Our starting design is a nanobody of 121 residues, and its target is TnpB, an accessory protein of an IS66 family insertion sequence from Sphingobacteriaceae.

The target: MSLLSLPAHVHYYLYAGHADMRRTFEGLCDLVRNEMQADPLDHQVYIFINRRGTQVKLLLWEGDGFSIYHKRLEAGTFERPAATGNGQQVIISRTSLQLILQGVRLQSVSYRKRYERKPSS

The starting nanobody: QVQLVESGGGLVQAGGSLRLSCTASGYTVSDYNSAWYRQAPGKERELVAAIFTTGSTYYADSVKGRFTISRDNTKNTVSLQMDSLKPEDTAVYYCNAKGYDPTINEVVNFWGQGTQVTVSS

The predicted pose of the binder on its target:
């Protein structure tokens, strides 16, 4: 776990391409604008993984500045969830991101039952 | 069914102006990020301008000061005013809408069919 808590009330968007980890604030914002067609100032978390799958960056606008969380594995790789619709980005849940960061295979887990408010039938 | 229909392309002399229009149906333009992309023969498609749901705009360096993107929520259109046109602006221009759709919990990405802009010297 990093020193940063993952916020609970935002969306997590994984860039579907490979990101060069030499990119910093401006370079990652360029990917958000140009490749993901999104506003990097929208308070959502943008996730980037390098080609080898050994490094991840999370980018977040905090209202007065950007924060980057950067993790490099000494061994192994980060799982990449499959993209749907062939888009340039994938929405992932906060829970899925936590599992990816900890090296847990997403398909190896399942949810126990929890209350769900049912839509009108 | 979502449709994006571009109009306003054509042939123009260098130094002239064109206004591209993109009429959206099947969704509300203010709910998604809108953009214009262009693709010249033998080149990759590139972002020209974007208008985000917040109203913030972005312009590629090559068009700053010459192009203006705007959104008309009443007509459900996104427009690109192109002034001081150069032969290098010759390309097929595509309207794009992208964003998170909470009803399906997915990022959606819609494209128009494109309109040709040709700038003669």
């Amino acid at each position: 776990m990093s020193l940063l808590s993952l916020p609970a009330h935002v969306h997590y968007y994984l860039y579907a391409g490979h990101a060069d980890m030499r990119r910093t604030f401006e370079g990652l914002c360029d990917l958000v604008r140009n490749e993901m067609q999104a506003d990097p100032l929208d308070h959502q978390v943008y996730i980037f993984i390098n080609r080898r799958g050994t490094q991840v960056k999370l980018l977040l606008w905090e209202g007065d500045g950007f924060s980057i969380y950067h993790k490099r594995l000494e061994a192994g790789t980060f799982e990449r969830p499959a993209a749907t619709g062939n888009g340039q980005q994938v929405i992932i849940s906060r829970t899925s991101l936590q599992l990816i960061l900890q090296g847990v295979r997403l398909q190896s887990v399942s949810y126990r039952k929890r209350y769900e408010r049912k839509p009108s039938s | 069914q979502v449709q994006l229909v571009e109009s306003g392309g054509g042939l123009v002399q260098a130094g002239g102006s064109l206004r591209l229009s993109c009429t959206a149906s099947g969704y509300t333009v203010s709910d998604y990020n809108s953009a214009w992309y262009r693709q010249a023969p033998g080149k990759e498609r590139e972002l020209v301008a974007a208008i985000f749901t917040t109203g913030s705009t972005y312009y590629a360096d090559s068009v700053k000061g010459r192009f203006t993107i705007s959104r008309d929520n009443t007509k459900n259109t996104v427009s690109l005013q192109m002034d001081s046109l150069k032969p290098e602006d010759t390309a097929v221009y595509y309207c794009n809408a992208k964003g998170y759709d909470p009803t399906i919990n997915e990022v959606v990405n819609f494209w128009g069919q494109g309109t040709q802009v040709t700038v003669s010297s």

Every structure and binding outcome here comes from computation, with no experiment behind it. Residues are numbered sequentially along each chain, without an antibody numbering scheme.

The nanobody sits across two patches. On a target helix and the following loop, its Leu47 meets Asn34, Tyr58 meets Arg33, and Phe52 covers Ala38 and Asp39. Its Asn33, Tyr37 and Lys98 all hydrogen-bond to the target's Gln37. On the target's strands, CDR3 lays Tyr100 against His11 and Ile91, and Val107 against Tyr13, Gln89 and Ile91.

Each variant edits the incumbent, the best design so far. Edited positions always belong to the binder.

## Variant 1: position 33

We begin in CDR1 with asparagine 33 to isoleucine. The asparagine hydrogen-bonds to the backbone of the target's Gln37.

With this edit, the binder likely ranks below the incumbent. It cannot be placed reliably on the target. Isoleucine's side chain makes no hydrogen bonds, so a polar anchor is probably lost.

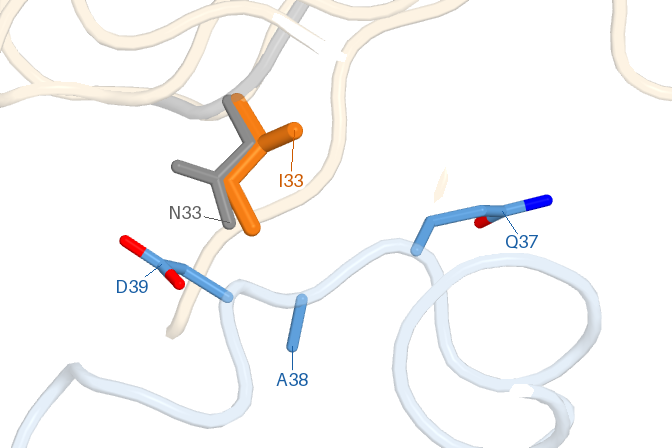
Asparagine 33 to isoleucine, overlaid on the earlier pose, with the old side chain gray, the new one orange, and target Gln37, Ala38 and Asp39 blue. The close-ups each come from a single predicted structure, whose polar contacts are dashed; the text goes by what most predictions agree on, which may be fewer bonds.

## Variant 2: positions 52 and 100

Next come phenylalanine 52 to leucine and tyrosine 100 to aspartate. The first ring rests against the target's Ala38 and Asp39, the second against His11 and Ile91.

All told, this variant is predicted to bind more weakly, and its pose is uncertain. Losing ring surface could matter, as could a charge beside the target's Ile91, but we cannot separate the edits.

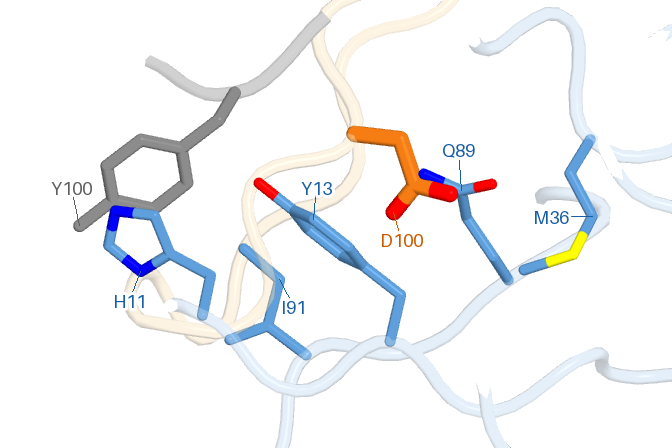
Tyrosine 100 to aspartate, overlaid on the earlier pose, near target His11, Tyr13, Gln89 and Ile91.

## Variant 3: position 102

The edit is proline 102 to aspartate, at a CDR3 position with no consistent target contact.

In this variant, the modelled interaction is weakened, and no dependable pose emerges. Contacts do not explain this. Proline restricts the backbone, so perhaps it holds the loop in shape.

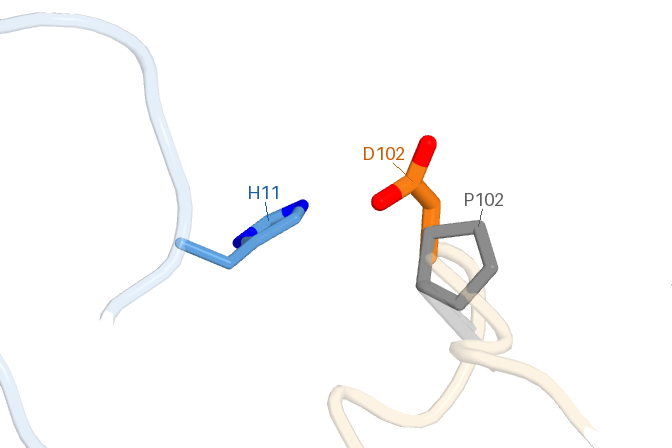
Proline 102 to aspartate, with target His11.

## Variant 4: positions 52, 106 and 107

Here we have phenylalanine 52 to tyrosine, glutamate 106 to isoleucine and valine 107 to isoleucine. On the target, the phenylalanine covers Ala38 and Asp39, the glutamate grazes Thr84 and Ile91, and the valine meets Tyr13, Gln89 and Ile91.

This one we flag as probably tighter than the incumbent, and all three edits carry forward. Positions 52 and 107 keep their partners, while Ile106 settles against the target's Thr84. The binder's Leu47 also reaches target Arg33, and its Lys98 bonds to the backbone of target Glu35. Added nonpolar contact may help, though no single edit can claim the gain.

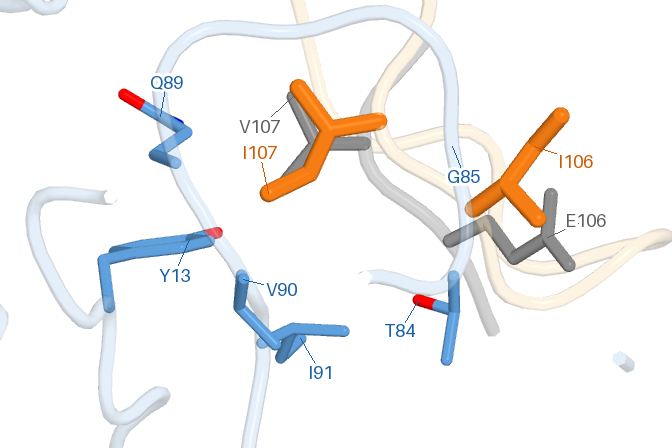
Valine 107 to isoleucine and glutamate 106 to isoleucine, near target Tyr13, Thr84, Gln89 and Ile91.

## Variant 5: positions 33, 98 and 107

Now take asparagine 33 to glutamine, lysine 98 to glutamine and isoleucine 107 to histidine. The asparagine bonds to the target's Gln37. The lysine bonds to the target backbone at Glu35 and Met36 and lies along Met36 and Gln37. The isoleucine touches Tyr13, Gln89 and Ile91.

In the prediction, this looks like a far worse binder, with no trustworthy placement. Both patches are altered at once, which may explain the size of the loss.

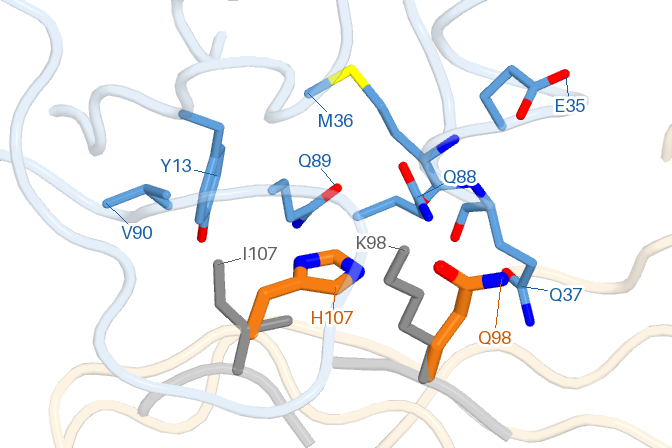
Isoleucine 107 to histidine and lysine 98 to glutamine, overlaid on the earlier pose, near target Tyr13, Glu35, Met36, Gln37 and Gln89.

## Variant 6: positions 34, 96 and 107

The edits are serine 34 to asparagine, asparagine 96 to arginine and isoleucine 107 to tyrosine. The serine brushes the target's Gln37, Asn96 hydrogen-bonds to it, and the isoleucine sits on the strands.

Under these edits, the interface is expected to weaken, and the pose is unresolved. All three side chains grow, so crowding is plausible, though we cannot say where.

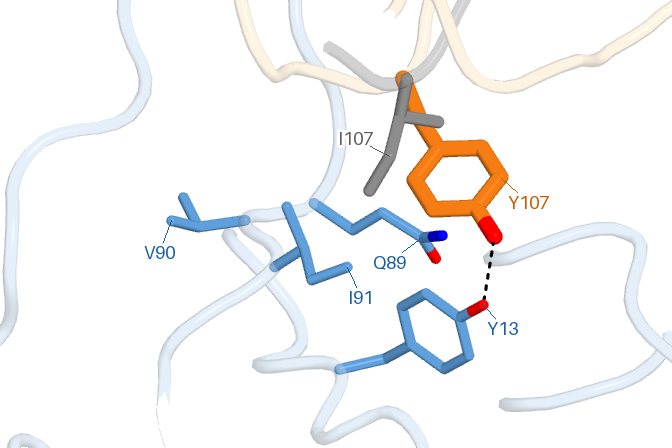
Isoleucine 107 to tyrosine, with target Tyr13, Gln89, Val90 and Ile91.

## Variant 7: position 107

Consider isoleucine 107 to serine alone. Its target partners are still Tyr13, Gln89 and Ile91.

With serine, the binder likely ranks far below the incumbent, and its placement is unclear. A small polar group presumably cannot cover that ring and hydrocarbon surface as a branched nonpolar one does.

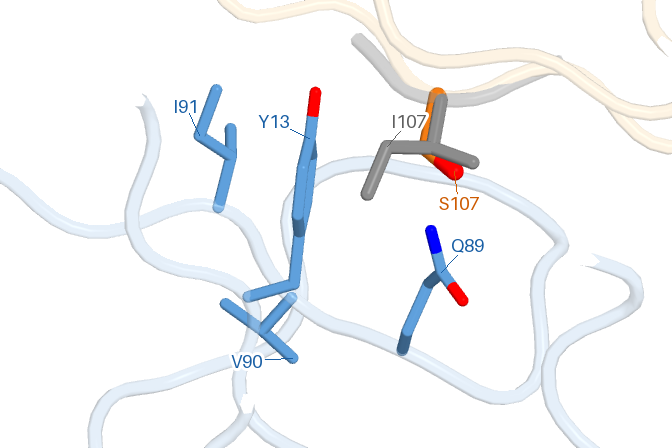
Isoleucine 107 to serine, overlaid on the earlier pose, with target Tyr13, Gln89, Val90 and Ile91.

## Variant 8: position 56

Over in CDR2, we have serine 56 to arginine. The serine only skims the target's Asp39.

All told, this variant is predicted to bind much more strongly, and it becomes the incumbent. Arg56 forms a salt bridge with the target's Asp39 and lies against Leu41. Arginine seems to suit both neighbors, offering a positive tip to the acid and a long stem to the leucine.

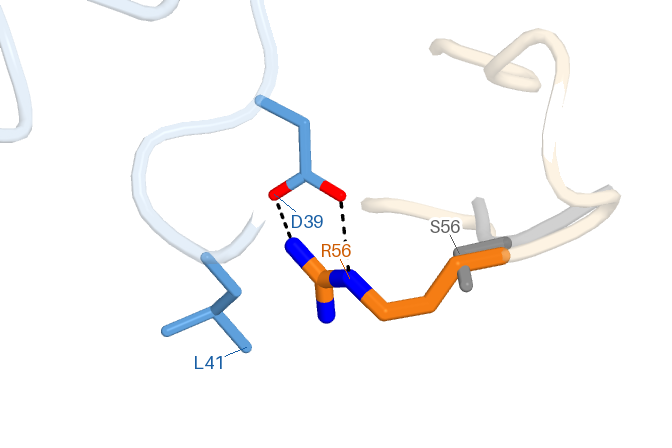
Serine 56 to arginine, with target Asp39 and Leu41.

## Variant 9: positions 33, 52 and 56

This variant combines asparagine 33 to proline, tyrosine 52 to tryptophan and arginine 56 to aspartate. On the target, the old residues hold the Gln37 backbone, cover Ala38 and Asp39, and engage Asp39 and Leu41, respectively.

The computed interaction is greatly weakened, with no credible pose. Aspartate could repel the target's Asp39, proline lacks asparagine's bonding groups, and tryptophan may be too large. Any of these could contribute.

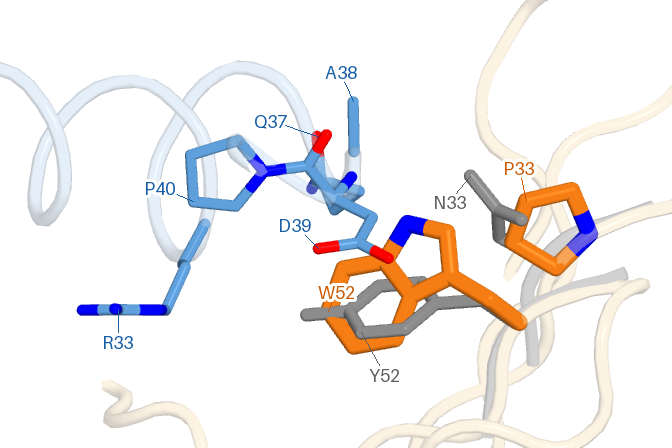
Tyrosine 52 to tryptophan and asparagine 33 to proline, overlaid on the earlier pose, near target Gln37, Ala38 and Asp39.

## Variant 10: positions 100 and 107

Back in CDR3, the edits are tyrosine 100 to asparagine and isoleucine 107 to valine. The tyrosine now touches the target's His11, Tyr13 and Ile91, and the isoleucine touches Tyr13 and Gln89.

We flag this pair as probably tighter, and both edits stay. Asn100 hydrogen-bonds to the target's Tyr13 and touches Ile91, while Val107 meets Tyr13, Gln89 and Ile91. The binder's Asn109 gains a backbone bond to target Asn86, though its Lys98 stops resting against target Met36. The smaller pair may seat the loop better, but their shares are unknown.

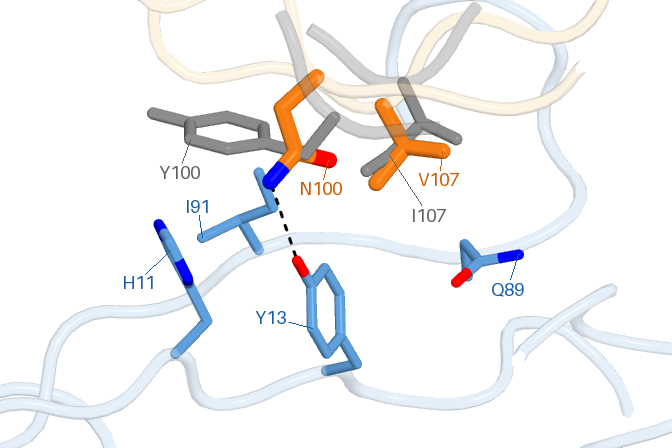
Isoleucine 107 to valine and tyrosine 100 to asparagine, with target His11, Tyr13, Gln89 and Ile91.

## Variant 11: positions 33 and 58

Next are asparagine 33 to aspartate and tyrosine 58 to isoleucine. The asparagine bonds to the target's Gln37, and the tyrosine leans on the target's Arg33.

As modelled, this looks like a much worse binder, and its pose is doubtful. Aspartate loses the amide donor and brings negative charge near the target's Asp39, while isoleucine offers the arginine no flat ring. Either could be responsible.

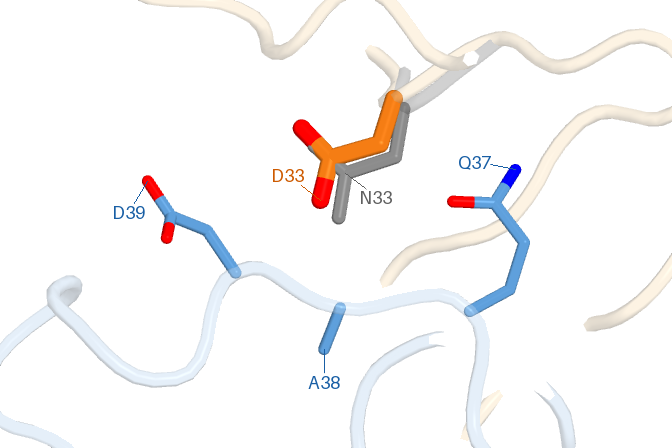
Asparagine 33 to aspartate, overlaid on the earlier pose, with target Gln37, Ala38 and Asp39.

## Variant 12: position 52

The edit is tyrosine 52 to phenylalanine, on the ring covering the target's Ala38 and Asp39.

Under this edit, the interface is predicted to be neither stronger nor weaker, so tyrosine stays. Phenylalanine keeps both contacts, and the binder's Asn109 picks up a bond to target Gln37. The hydroxyl apparently adds little.

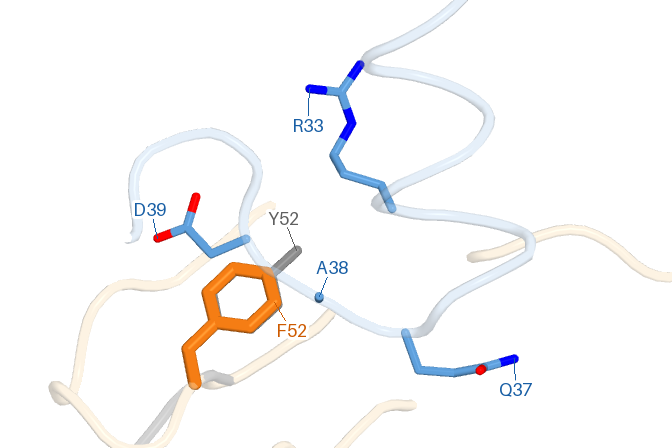
Tyrosine 52 to phenylalanine, with target Arg33, Gln37, Ala38 and Asp39.

## Variant 13: positions 35 and 106

Here are alanine 35 to glutamine and isoleucine 106 to leucine. The alanine touches the target's Gln37, and the isoleucine now just grazes Thr84, Gly85 and Ile91.

With these edits, the binder likely ranks alongside the incumbent, which remains. Gln35 still meets the target's Gln37, and Leu106 brushes Ile91. Elsewhere, the binder's Asn100 trades its bond to target Tyr13 for one to Gln89, among other shifts. Gains and losses may simply cancel.

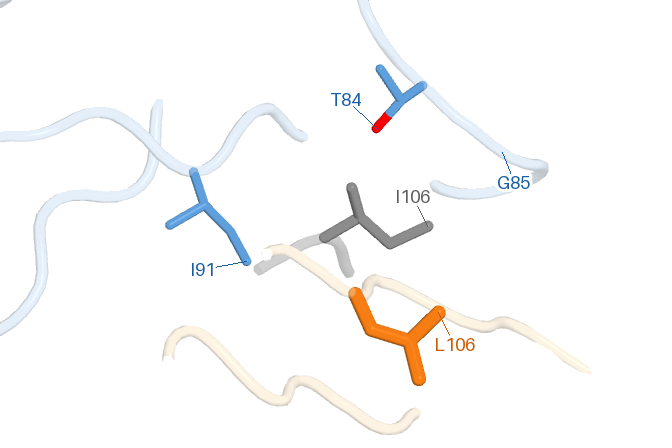
Isoleucine 106 to leucine, with target Thr84, Gly85 and Ile91.

## Variant 14: position 56

Now take arginine 56 to tyrosine. The arginine pairs with the target's Asp39 and touches Leu41.

All told, this variant is predicted to bind far more weakly, without a reliable pose. Tyrosine is large but uncharged, which suggests that bulk cannot replace the salt bridge.

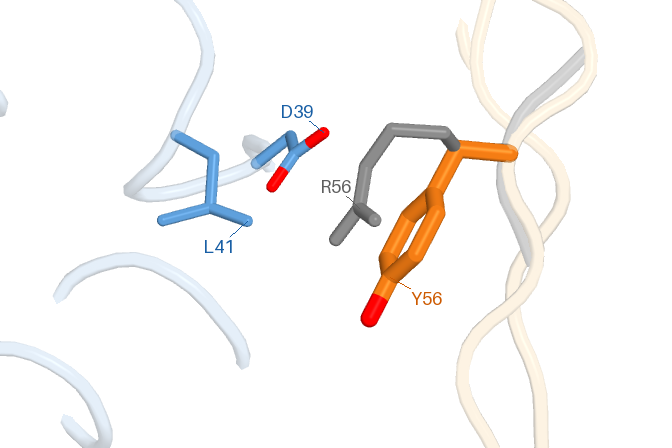
Arginine 56 to tyrosine, overlaid on the earlier pose, with target Asp39 and Leu41.

## Variant 15: position 96

The edit is asparagine 96 to serine, where the asparagine hydrogen-bonds to the target's Gln37.

In this variant, the modelled interaction is strengthened, and serine carries forward. Ser96 bonds to the same glutamine, so the contacts do not explain the gain. Perhaps a shorter side chain makes that bond with less crowding.

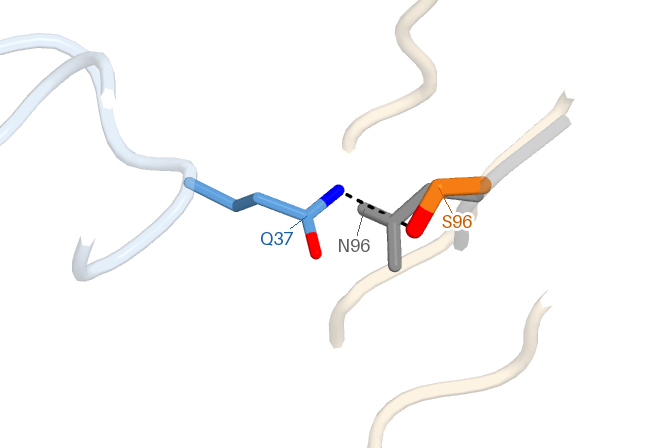
Asparagine 96 to serine, with target Gln37.

## Variant 16: positions 56 and 106

This variant pairs arginine 56 to methionine with isoleucine 106 to leucine. The arginine engages the target's Asp39 and Leu41, and the isoleucine skims Thr84 and Ile91.

We flag it as probably far looser than the incumbent. Met56 only grazes the target's Asp39, and Leu106 brushes the stretch from Gln88 to Ile91. New contacts from the binder's Tyr37 and Lys98 do not compensate. Since Leu106 appeared in variant 13 without a net loss, the missing salt bridge is the likelier cause.

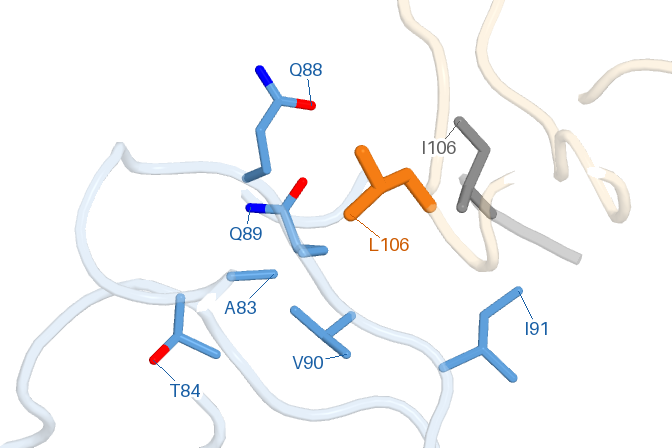
Isoleucine 106 to leucine, near target Thr84, Gln88, Gln89, Val90 and Ile91.

## What this target wants

The best design is variant 15: QVQLVESGGGLVQAGGSLRLSCTASGYTVSDYNSAWYRQAPGKERELVAAIYTTGRTYYADSVKGRFTISRDNTKNTVSLQMDSLKPEDTAVYYCSAKGNDPTINIVVNFWGQGTQVTVSS

It differs from the start at Tyr52, Arg56, Ser96, Asn100 and Ile106. It is predicted to bind far better, and its modelled interface is confident.

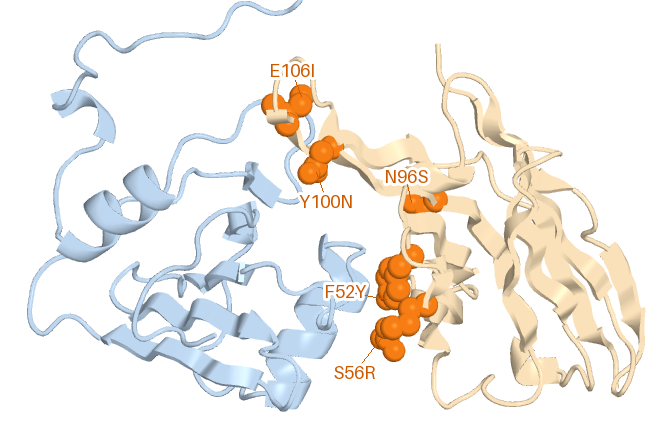
The final complex, with the target pale blue, the binder pale orange, and side chains that differ from the start as orange spheres.

Most clearly, the predictions favor arginine at binder position 56, reaching the target's Asp39 and Leu41. Around the target's Gln37, they favor keeping Asn33 and placing a small hydrogen-bonding serine at 96. The binder's Tyr37, Leu47, Tyr58 and Lys98 supply further contacts on this patch, though none is edited alone. At 52, phenylalanine or tyrosine serves equally over the target's Ala38 and Asp39.

On the strands, the predictions favor a compact, branched nonpolar residue at 107 against the target's Tyr13, Gln89 and Ile91, best as valine paired with Asn100. Position 106 appears more peripheral.

They argue against giving up the positive charge at 56, putting serine at 107, or swapping Pro102 for aspartate. Every variant that replaces the binder's Asn33 also ranks lower, although only isoleucine is tried there alone.